Mutating a nanobody against a PqqD family protein

The target is a PqqD family protein from Pseudonocardiaceae.

Target sequence: MRVRLEQPLTAEVDAEGRLMLIVPGTGASFRFEAEHTGMWIALRRHGGRLDEASRALARRWDVELSAVREDLGRWVSHLCAIGLAHLD

Starting nanobody, numbered sequentially rather than by an antibody scheme: QVQLQESGGGLVQPGGSLRLSCAASGFTFSEYDMSWVRQAPGEGREWVSDISLSDGSYGYADSVKGRFTIARDNVKNTLYLLMDSLKSDDTAVYYCARDGFFGLDLADFFEHWGQGTQVTVSS

Backbone model:
Amino acid sequence: MRVRLEQPLTAEVDAEGRLMLIVPGTGASFRFEAEHTGMWIALRRHGGRLDEASRALARRWDVELSAVREDLGRWVSHLCAIGLAHLD
Amino acid sequence: QVQLQESGGGLVQPGGSLRLSCAASGFTFSEYDMSWVRQAPGEGREWVSDISLSDGSYGYADSVKGRFTIARDNVKNTLYLLMDSLKSDDTAVYYCARDGFFGLDLADFFEHWGQGTQVTVSS
């Protein structure tokens, strides 16, 4: 299962490490938490493949794979619900 | 003491190329994921690219994909960003950063930053 963006996004990171995703054409912005910065980077590193990104995060964060898979899946579902992404 | 020192910036024409370097010291470089982040005047800090310590995998922002290449040399403790086909929108201060640990109580995702190197693409 692979996450695809509906359009290119700018990813900004604030002083607390929190993620902001910005739609360049409209300037619409969506704020997330520091953990989502890591999730975003893992998705970009692994071509949006949820299984690969989840395994990478579980190793890096020393957390159970099942917990990461659930959290990443929930966040991706949210991105889809607000129209930023879809699943293949 | 962790230190990150960027270099290689400068003034280039559109379509030009630059190679940025980031010399790292004060920590075991090969044990950390590393990132490039940039900040244009009046803008936030945009994540540009990262490279994994473990499997050599790379991530790129859509705005630079296909034009920029990240690389690391764990023997020389140096991170690189090879920039091709530069555009005016690439004008920014470029920082290298050591990726931090994720956590609900962490203040910063990027724990340490260099001082930055200026890239100016003038048309």

Every structure and outcome here is a computed prediction, and none rests on a binding measurement.

What happens when the starting nanobody takes Asp33Tyr in CDR1 and Asp50Trp in CDR2?

Result: Predicted affinity falls sharply, and the start remains the running best. Binder Asp33 forms salt bridges with target Arg45 and Arg60, while binder Asp50 pairs with target Arg45 and rests against Ile41. The candidate cannot be placed reliably on the target. Trading acids for bulky aromatics probably removes the charge pairing this basic patch favors, though the mutations cannot be judged separately.

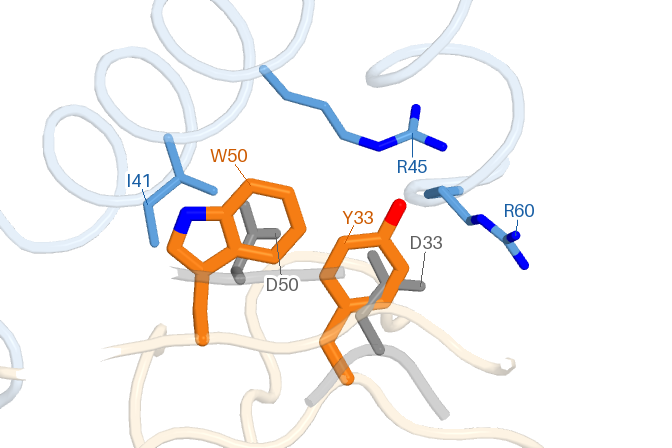
Asp33Tyr and Asp50Trp, with old side chains gray, new ones orange, and target Ile41, Arg45 and Arg60 blue. These views use one predicted model apiece and draw its polar contacts as dashes; some don't hold up in repeat predictions, and the text doesn't count them.

How do Asp55Thr in CDR2 and Phe109Arg in CDR3 fare?

Result: The candidate comes out far behind in the prediction. Binder Asp55 only grazes target His46, whereas binder Phe109 lies on a target helix at Thr37, Gly38 and Ile41. No dependable pose emerges after the change. A plausible reason is that charged arginine suits this uncharged surface poorly.

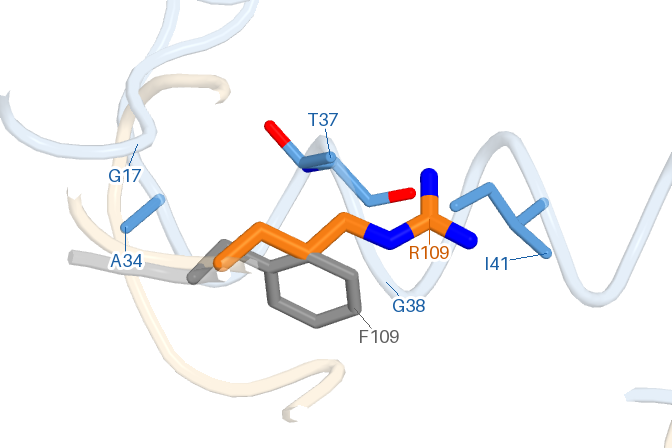
Phe109Arg, laid onto the earlier pose, with target Thr37, Gly38 and Ile41.

What do Tyr32Phe in CDR1 and Ser54Gly in CDR2 do?

Result: Predicted affinity is essentially unchanged, and neither mutation is kept. Binder residue 32 brushes target Arg60 with or without its hydroxyl, and binder residue 54 makes no lasting contact in either form. Both hydroxyls appear dispensable.

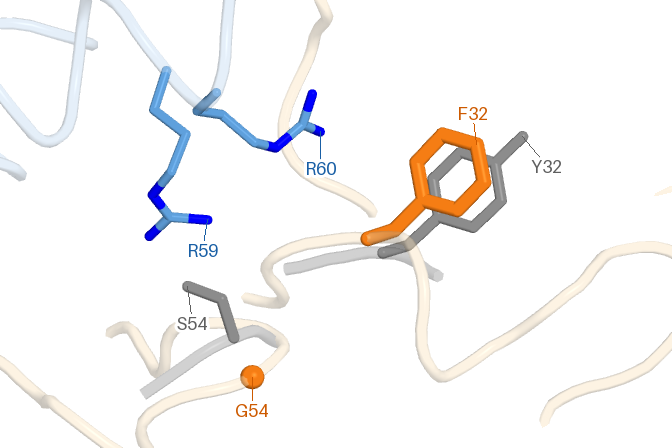
Tyr32Phe and Ser54Gly, shown with target Arg59 and Arg60.

What follows from Ile51Gln and Ser54Gln, both in CDR2?

Result: The pair is expected to reduce affinity. Binder residue 51 stays at the fringe of target Arg45, and the new Gln54 reaches target Arg59. Elsewhere, binder Phe101 gains packing, but Asp33 loses its salt bridge to target Arg45, Trp47 parts from target Trp40, and Asp50 from target Ile41. Replacing a hydrophobic isoleucine with a polar residue may disturb the support for these contacts.

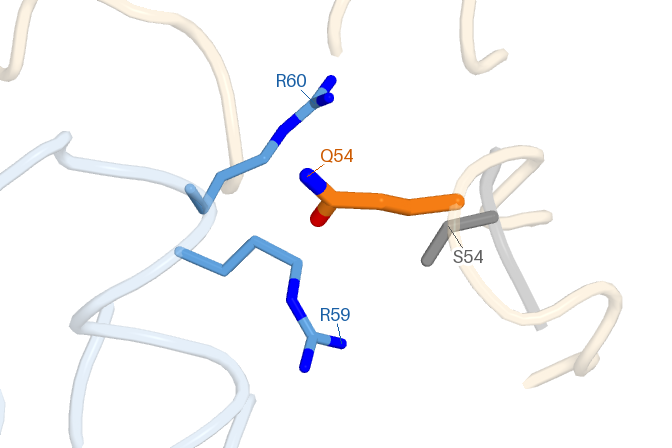
Ser54Gln, shown with target Arg59 and Arg60.

How does CDR2 respond to Asp50Met with Ser57Tyr?

Result: The calculation strongly disfavors this candidate. Binder Asp50 and Ser57 both meet target Arg45, the former through a salt bridge that methionine cannot make. The new pose is too uncertain to interpret. Losing the acid is a likely contributor, as in the first candidate, although the larger tyrosine could also crowd the site.

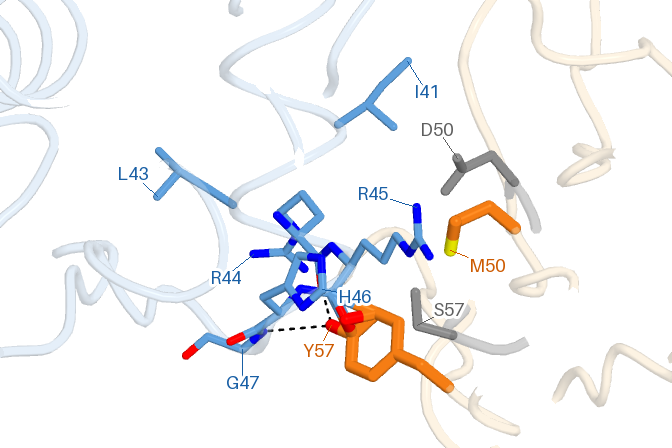
Ser57Tyr and Asp50Met, with target Ile41, Arg44, Arg45 and His46.

What about Tyr58Thr and Gly59Phe, at the end of CDR2?

Result: There is a large predicted loss. Both original residues skim target Arg44 and Arg45. Binder Thr58 loses touch, while Phe59 settles against target Arg44. Meanwhile, binder Asp62 loses its salt bridge to that arginine, and binder Asp50 and Ser57 lose their packing on target Ile41 and Arg45, respectively. The added ring may wedge the surfaces apart.

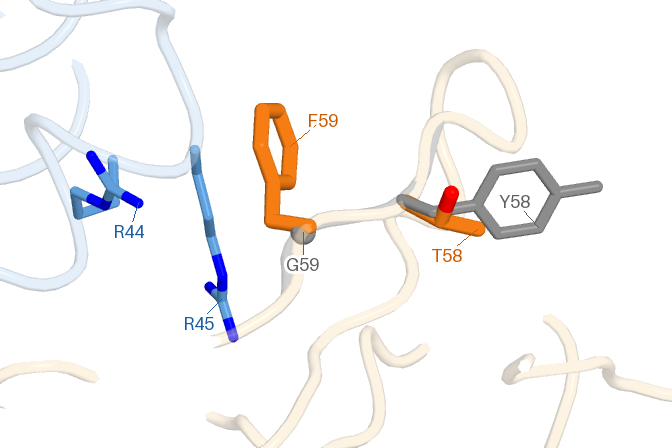
Gly59Phe and Tyr58Thr with target Arg44 and Arg45, the old binder laid onto the new pose.

What if Tyr58Thr is paired with Gly59Asn instead?

Result: Predicted affinity again falls steeply. The light contacts with target Arg44 and Arg45 cannot be followed, because the candidate has no trustworthy pose. Asparagine is smaller and more polar than phenylalanine, so binder position 59 may have little room for any side chain. These two candidates alone cannot exclude the shared Tyr58Thr as the cause.

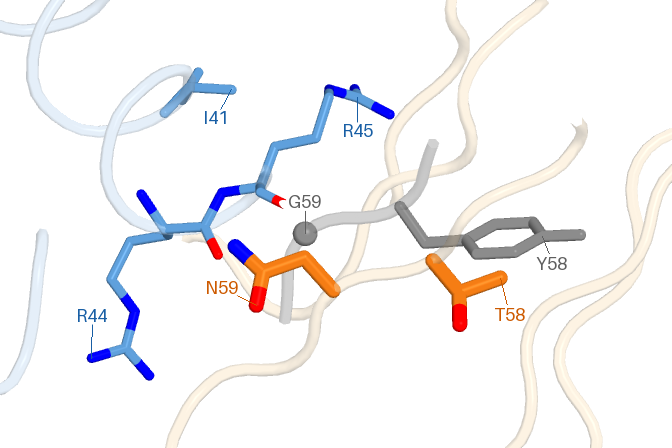
Gly59Asn and Tyr58Thr, with target Ile41, Arg44 and Arg45.

How do Phe102Leu and Phe110Arg in CDR3 compare with the running best?

Result: They come out behind in the prediction. Binder Phe102 leans on target Trp61, whereas Leu102 makes a backbone hydrogen bond to it and touches target Gly38, Ile41, Ala42, Arg45 and Arg60. However, binder Arg110 gives up the hydrophobic contact with target Val13 and only brushes Ala15, and binder Phe109 leaves target Thr37 and Gly38. Gains in one part of the loop apparently fail to repay losses in another.

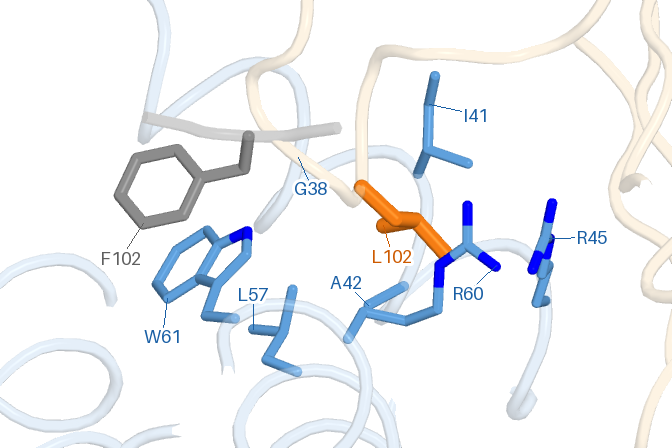
Phe102Leu with target Gly38, Ile41, Ala42, Arg45, Arg60 and Trp61, the old binder laid onto the new pose.

What comes of combining Gly59Phe in CDR2 with Asp108Gly in CDR3?

Result: This is expected to reduce affinity greatly. Binder Gly108 loses the aspartate's faint contacts with target Ala15, Glu16 and Gly17. Binder Phe59 again presses on target Arg44, and binder Asp50 and Ser57 again lose packing, while Asp62 leaves target Pro8. Similar damage with a different partner mutation points toward Gly59Phe.

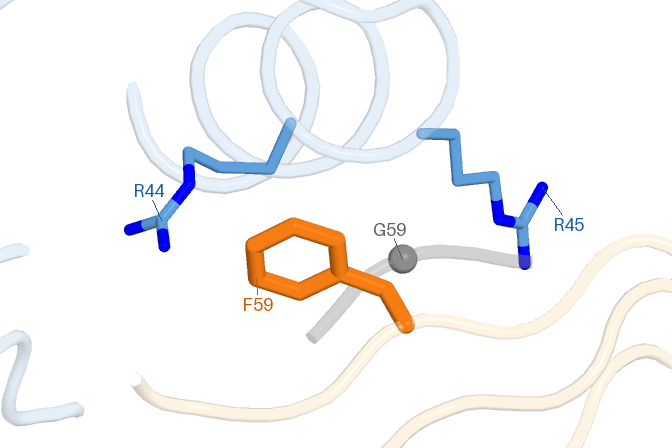
Gly59Phe, shown with target Arg44 and Arg45.

What is the effect of two leucines in CDR3, Asp108Leu and Phe109Leu?

Result: The candidate is about level in the prediction and is not carried forward. Neither leucine holds a steady contact, so the packing of binder Phe109 on target Thr37, Gly38 and Ile41 disappears. The contacts do not explain why this costs so little.

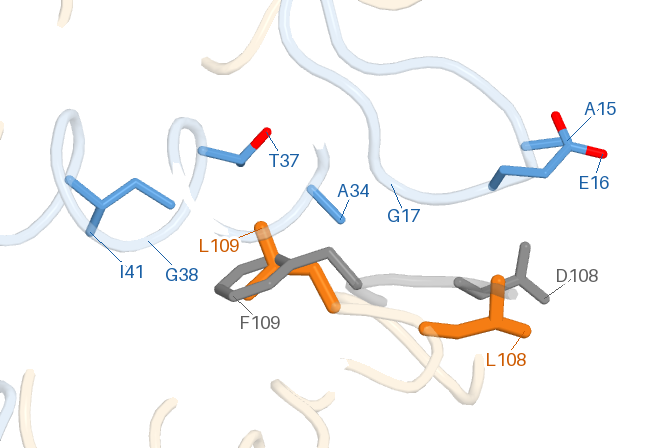
Phe109Leu and Asp108Leu, with target Glu16, Gly17, Thr37, Gly38 and Ile41.

Where do Ser52Met in CDR2 and Phe109Lys in CDR3 lead?

Result: They bring a large predicted loss. Binder Met52 hardly reaches target Arg45, against which the serine sits, and binder Lys109 leaves the target helix. The whole pose shifts. Despite some new contacts, binder Trp47 loses its backbone hydrogen bond with target Ala11, and binder Asp33 its salt bridge with target Arg45. Together with the Phe109Arg candidate, this suggests that positive charge is unwelcome at 109, though neither mutation is tested alone.

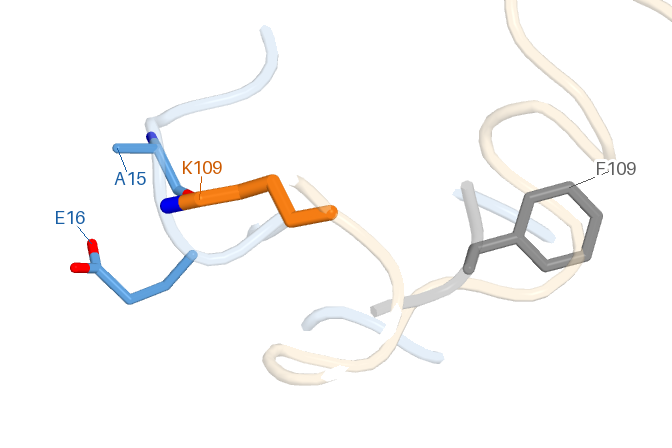
Phe109Lys with target Ala15 and Glu16, the old binder laid onto the new pose.

How does the calculation treat Phe102His and Phe110Val in CDR3?

Result: It disfavors them. Binder His102 lies against target Arg60 and makes a backbone hydrogen bond to target Trp61, replacing the earlier ring packing. Binder Val110 meets target Ala15 rather than Val13, and binder Phe109 again slips off target Thr37 and Gly38. The original phenylalanines may help hold the loop in place.

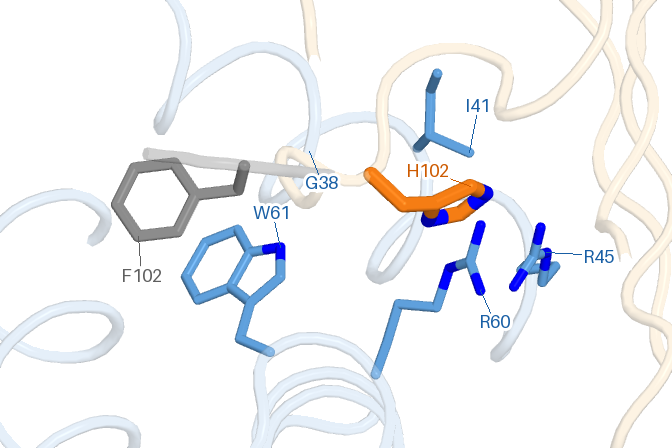
Phe102His with target Arg60 and Trp61, the old binder laid onto the new pose.

What happens with Asp108Gly and Phe109Tyr in CDR3?

Result: Predicted affinity rises, and this candidate replaces the start as the running best. Binder Tyr109 covers target Thr37, Gly38 and Ile41 as phenylalanine does, and binder Gly108 just grazes target Glu16. Removing an acid near that glutamate may ease repulsion, while tyrosine keeps the ring and adds a polar tip. The contacts change too little to say which mutation matters more.

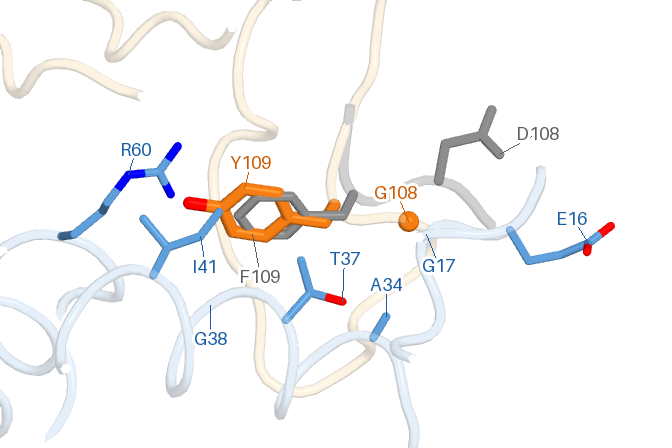
Phe109Tyr and Asp108Gly, with target Glu16, Gly17, Thr37, Gly38 and Ile41.

On this background, what do Gly100Ser and Phe110Pro do in CDR3?

Result: The candidate lands far behind in the prediction. The backbone hydrogen bond from binder Gly100 to target Arg60 is lost, as is the contact of binder Phe110 with target Val13. The pose moves, giving binder Phe102 new neighbors but taking Tyr109 off target Thr37 and Gly38. Removing glycine and adding proline both restrict the backbone, so the loop probably changes shape.

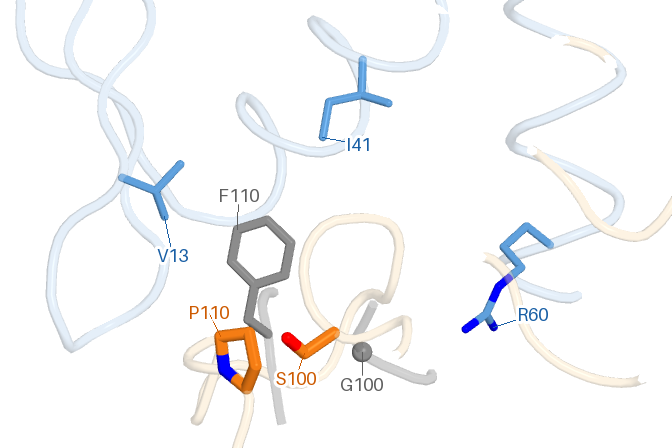
Phe110Pro and Gly100Ser, with target Val13, Ile41 and Arg60.

How do Ser57Arg and Tyr58Thr fare together in CDR2?

Result: They are expected to enhance affinity, and both join the running best. Binder Arg57 keeps the contact with target Arg45, extends to His46 and forms a salt bridge with target Glu52, which may account for the gain. Binder Thr58 skims target Arg44 and Arg45 as tyrosine does. Its acceptance here suggests that position 59 is the problem in the earlier Tyr58Thr pairs.

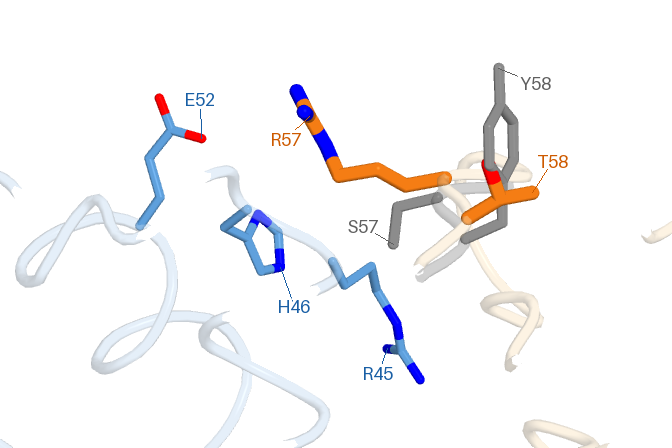
Ser57Arg and Tyr58Thr, with target Arg45, His46 and Glu52.

What if CDR2 now takes Arg57Ser and Gly59Phe?

Result: Predicted affinity drops a long way, and the running best stands. Binder Ser57 loses the contacts with target His46 and Glu52 and scarcely reaches Arg45, while binder Phe59 again rests on target Arg44. The missing salt bridge could contribute, but the outcome matches every earlier replacement of Gly59.

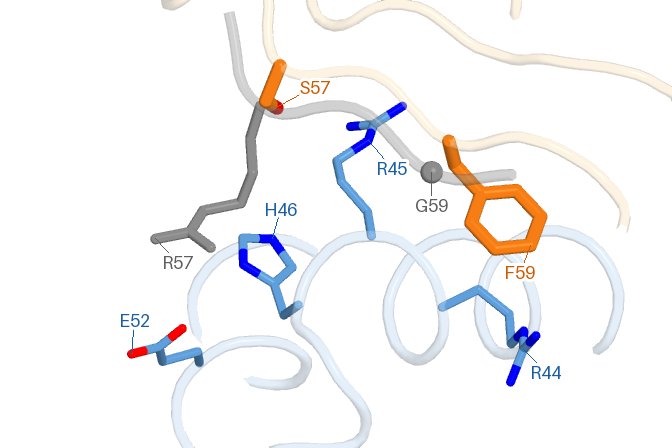
Arg57Ser and Gly59Phe, with target Arg44, Arg45, His46 and Glu52.

What is the outcome of Gly108Pro with Phe110Arg in CDR3?

Result: The pair is heavily disfavored by the calculation. Neither new residue stays in touch with the target, so binder position 110 no longer covers target Val13. Between them, binder Tyr109 comes away from target Gly17, Thr37 and Gly38. A rigid proline and a charge in place of a hydrophobic ring plausibly unseat this stretch, outweighing new contacts from binder Arg57 and Phe102.

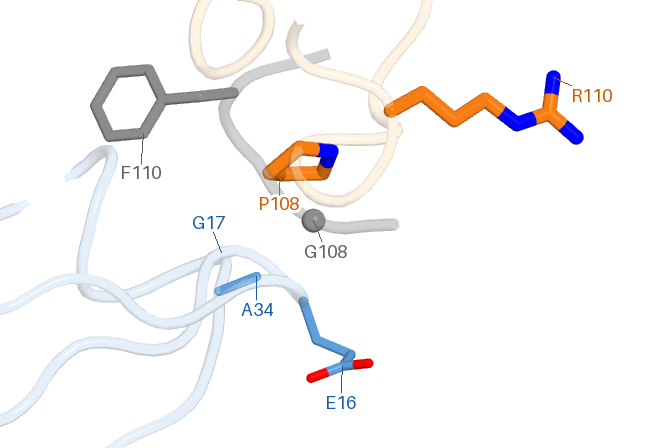
Phe110Arg and Gly108Pro with target Glu16, Gly17 and Ala34, the old binder laid onto the new pose.

How does Gly59Phe in CDR2 combine with Tyr109Phe in CDR3?

Result: The predicted loss is large. Binder Phe109 keeps the helix contacts and gives up only target Gly17. Binder Phe59 pushes against target Arg44 and Arg45, while binder Arg57 loses its packing on target Arg45 and His46. Crowding at 59 again seems the likelier cause.

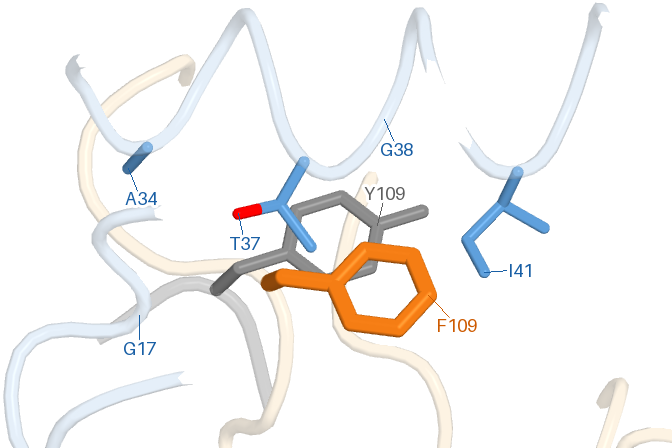
Tyr109Phe, with target Gly17, Thr37, Gly38 and Ile41.

What do Leu53Gly and Arg57Ser do in CDR2?

Result: The candidate comes out ahead in the prediction and becomes the running best. Binder residue 53 has no persistent target contact before or after. Binder Ser57 sits against target Arg45 but gives up His46 and the salt bridge to Glu52. The contacts do not explain the gain, though glycine might let the loop relax. The salt bridge appears dispensable here, which further implicates Gly59Phe in the earlier Arg57Ser pair.

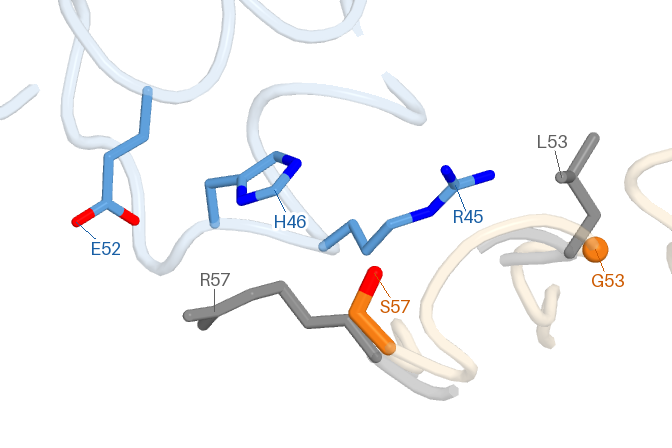
Arg57Ser and Leu53Gly, with target Arg45, His46 and Glu52.

Which design is best overall?

It is the nanobody carrying Leu53Gly, Tyr58Thr, Asp108Gly and Phe109Tyr. It comes out far ahead of the start in the prediction, and its interface is modelled with confidence.

Final sequence: QVQLQESGGGLVQPGGSLRLSCAASGFTFSEYDMSWVRQAPGEGREWVSDISGSDGSTGYADSVKGRFTIARDNVKNTLYLLMDSLKSDDTAVYYCARDGFFGLDLAGYFEHWGQGTQVTVSS

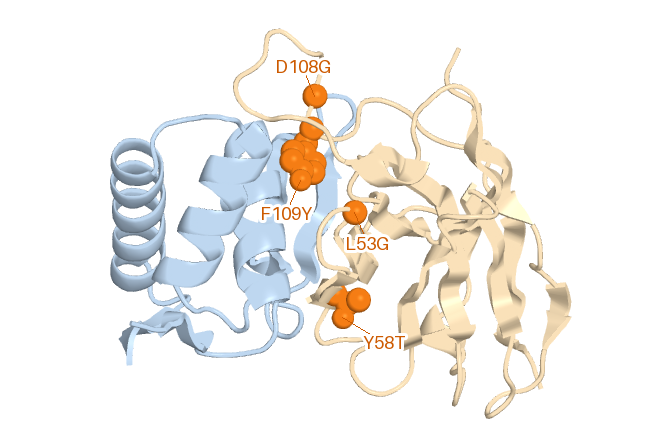
The whole final complex, with the target pale blue, the binder pale orange and side chains that differ from the start as orange spheres.

What does this target want from a binder?

The predictions favor acids facing its arginines: binder Asp33 with target Arg45 and Arg60, binder Asp50 with target Arg45, and binder Asp62 with target Arg44. The framework, never mutated here, also carries much of the modelled interface. Binder Arg45 and Trp47 form backbone hydrogen bonds with the target strand at Val13 and Ala11, and the tryptophan ring lies against target Trp40, Ile41 and Arg44.

In CDR3, the predictions favor aromatic side chains: binder Phe101 on target Arg60, Phe102 on target Trp61, Phe110 on target Val13, and Tyr109, paired with Gly108, on target Thr37, Gly38 and Ile41. Leucines at 108 and 109 are tolerated without a gain. In CDR2, the favored design has small residues: Ser52, Gly53, Ser57, Thr58 and Gly59.

The most consistent warning is against a side chain at binder position 59. The calculation also disfavors candidates that remove Asp33 or Asp50, put a positive charge at 109, replace Phe110, or bring proline into 108 or 110. Because every candidate changes two residues, these preferences for single positions remain inferences.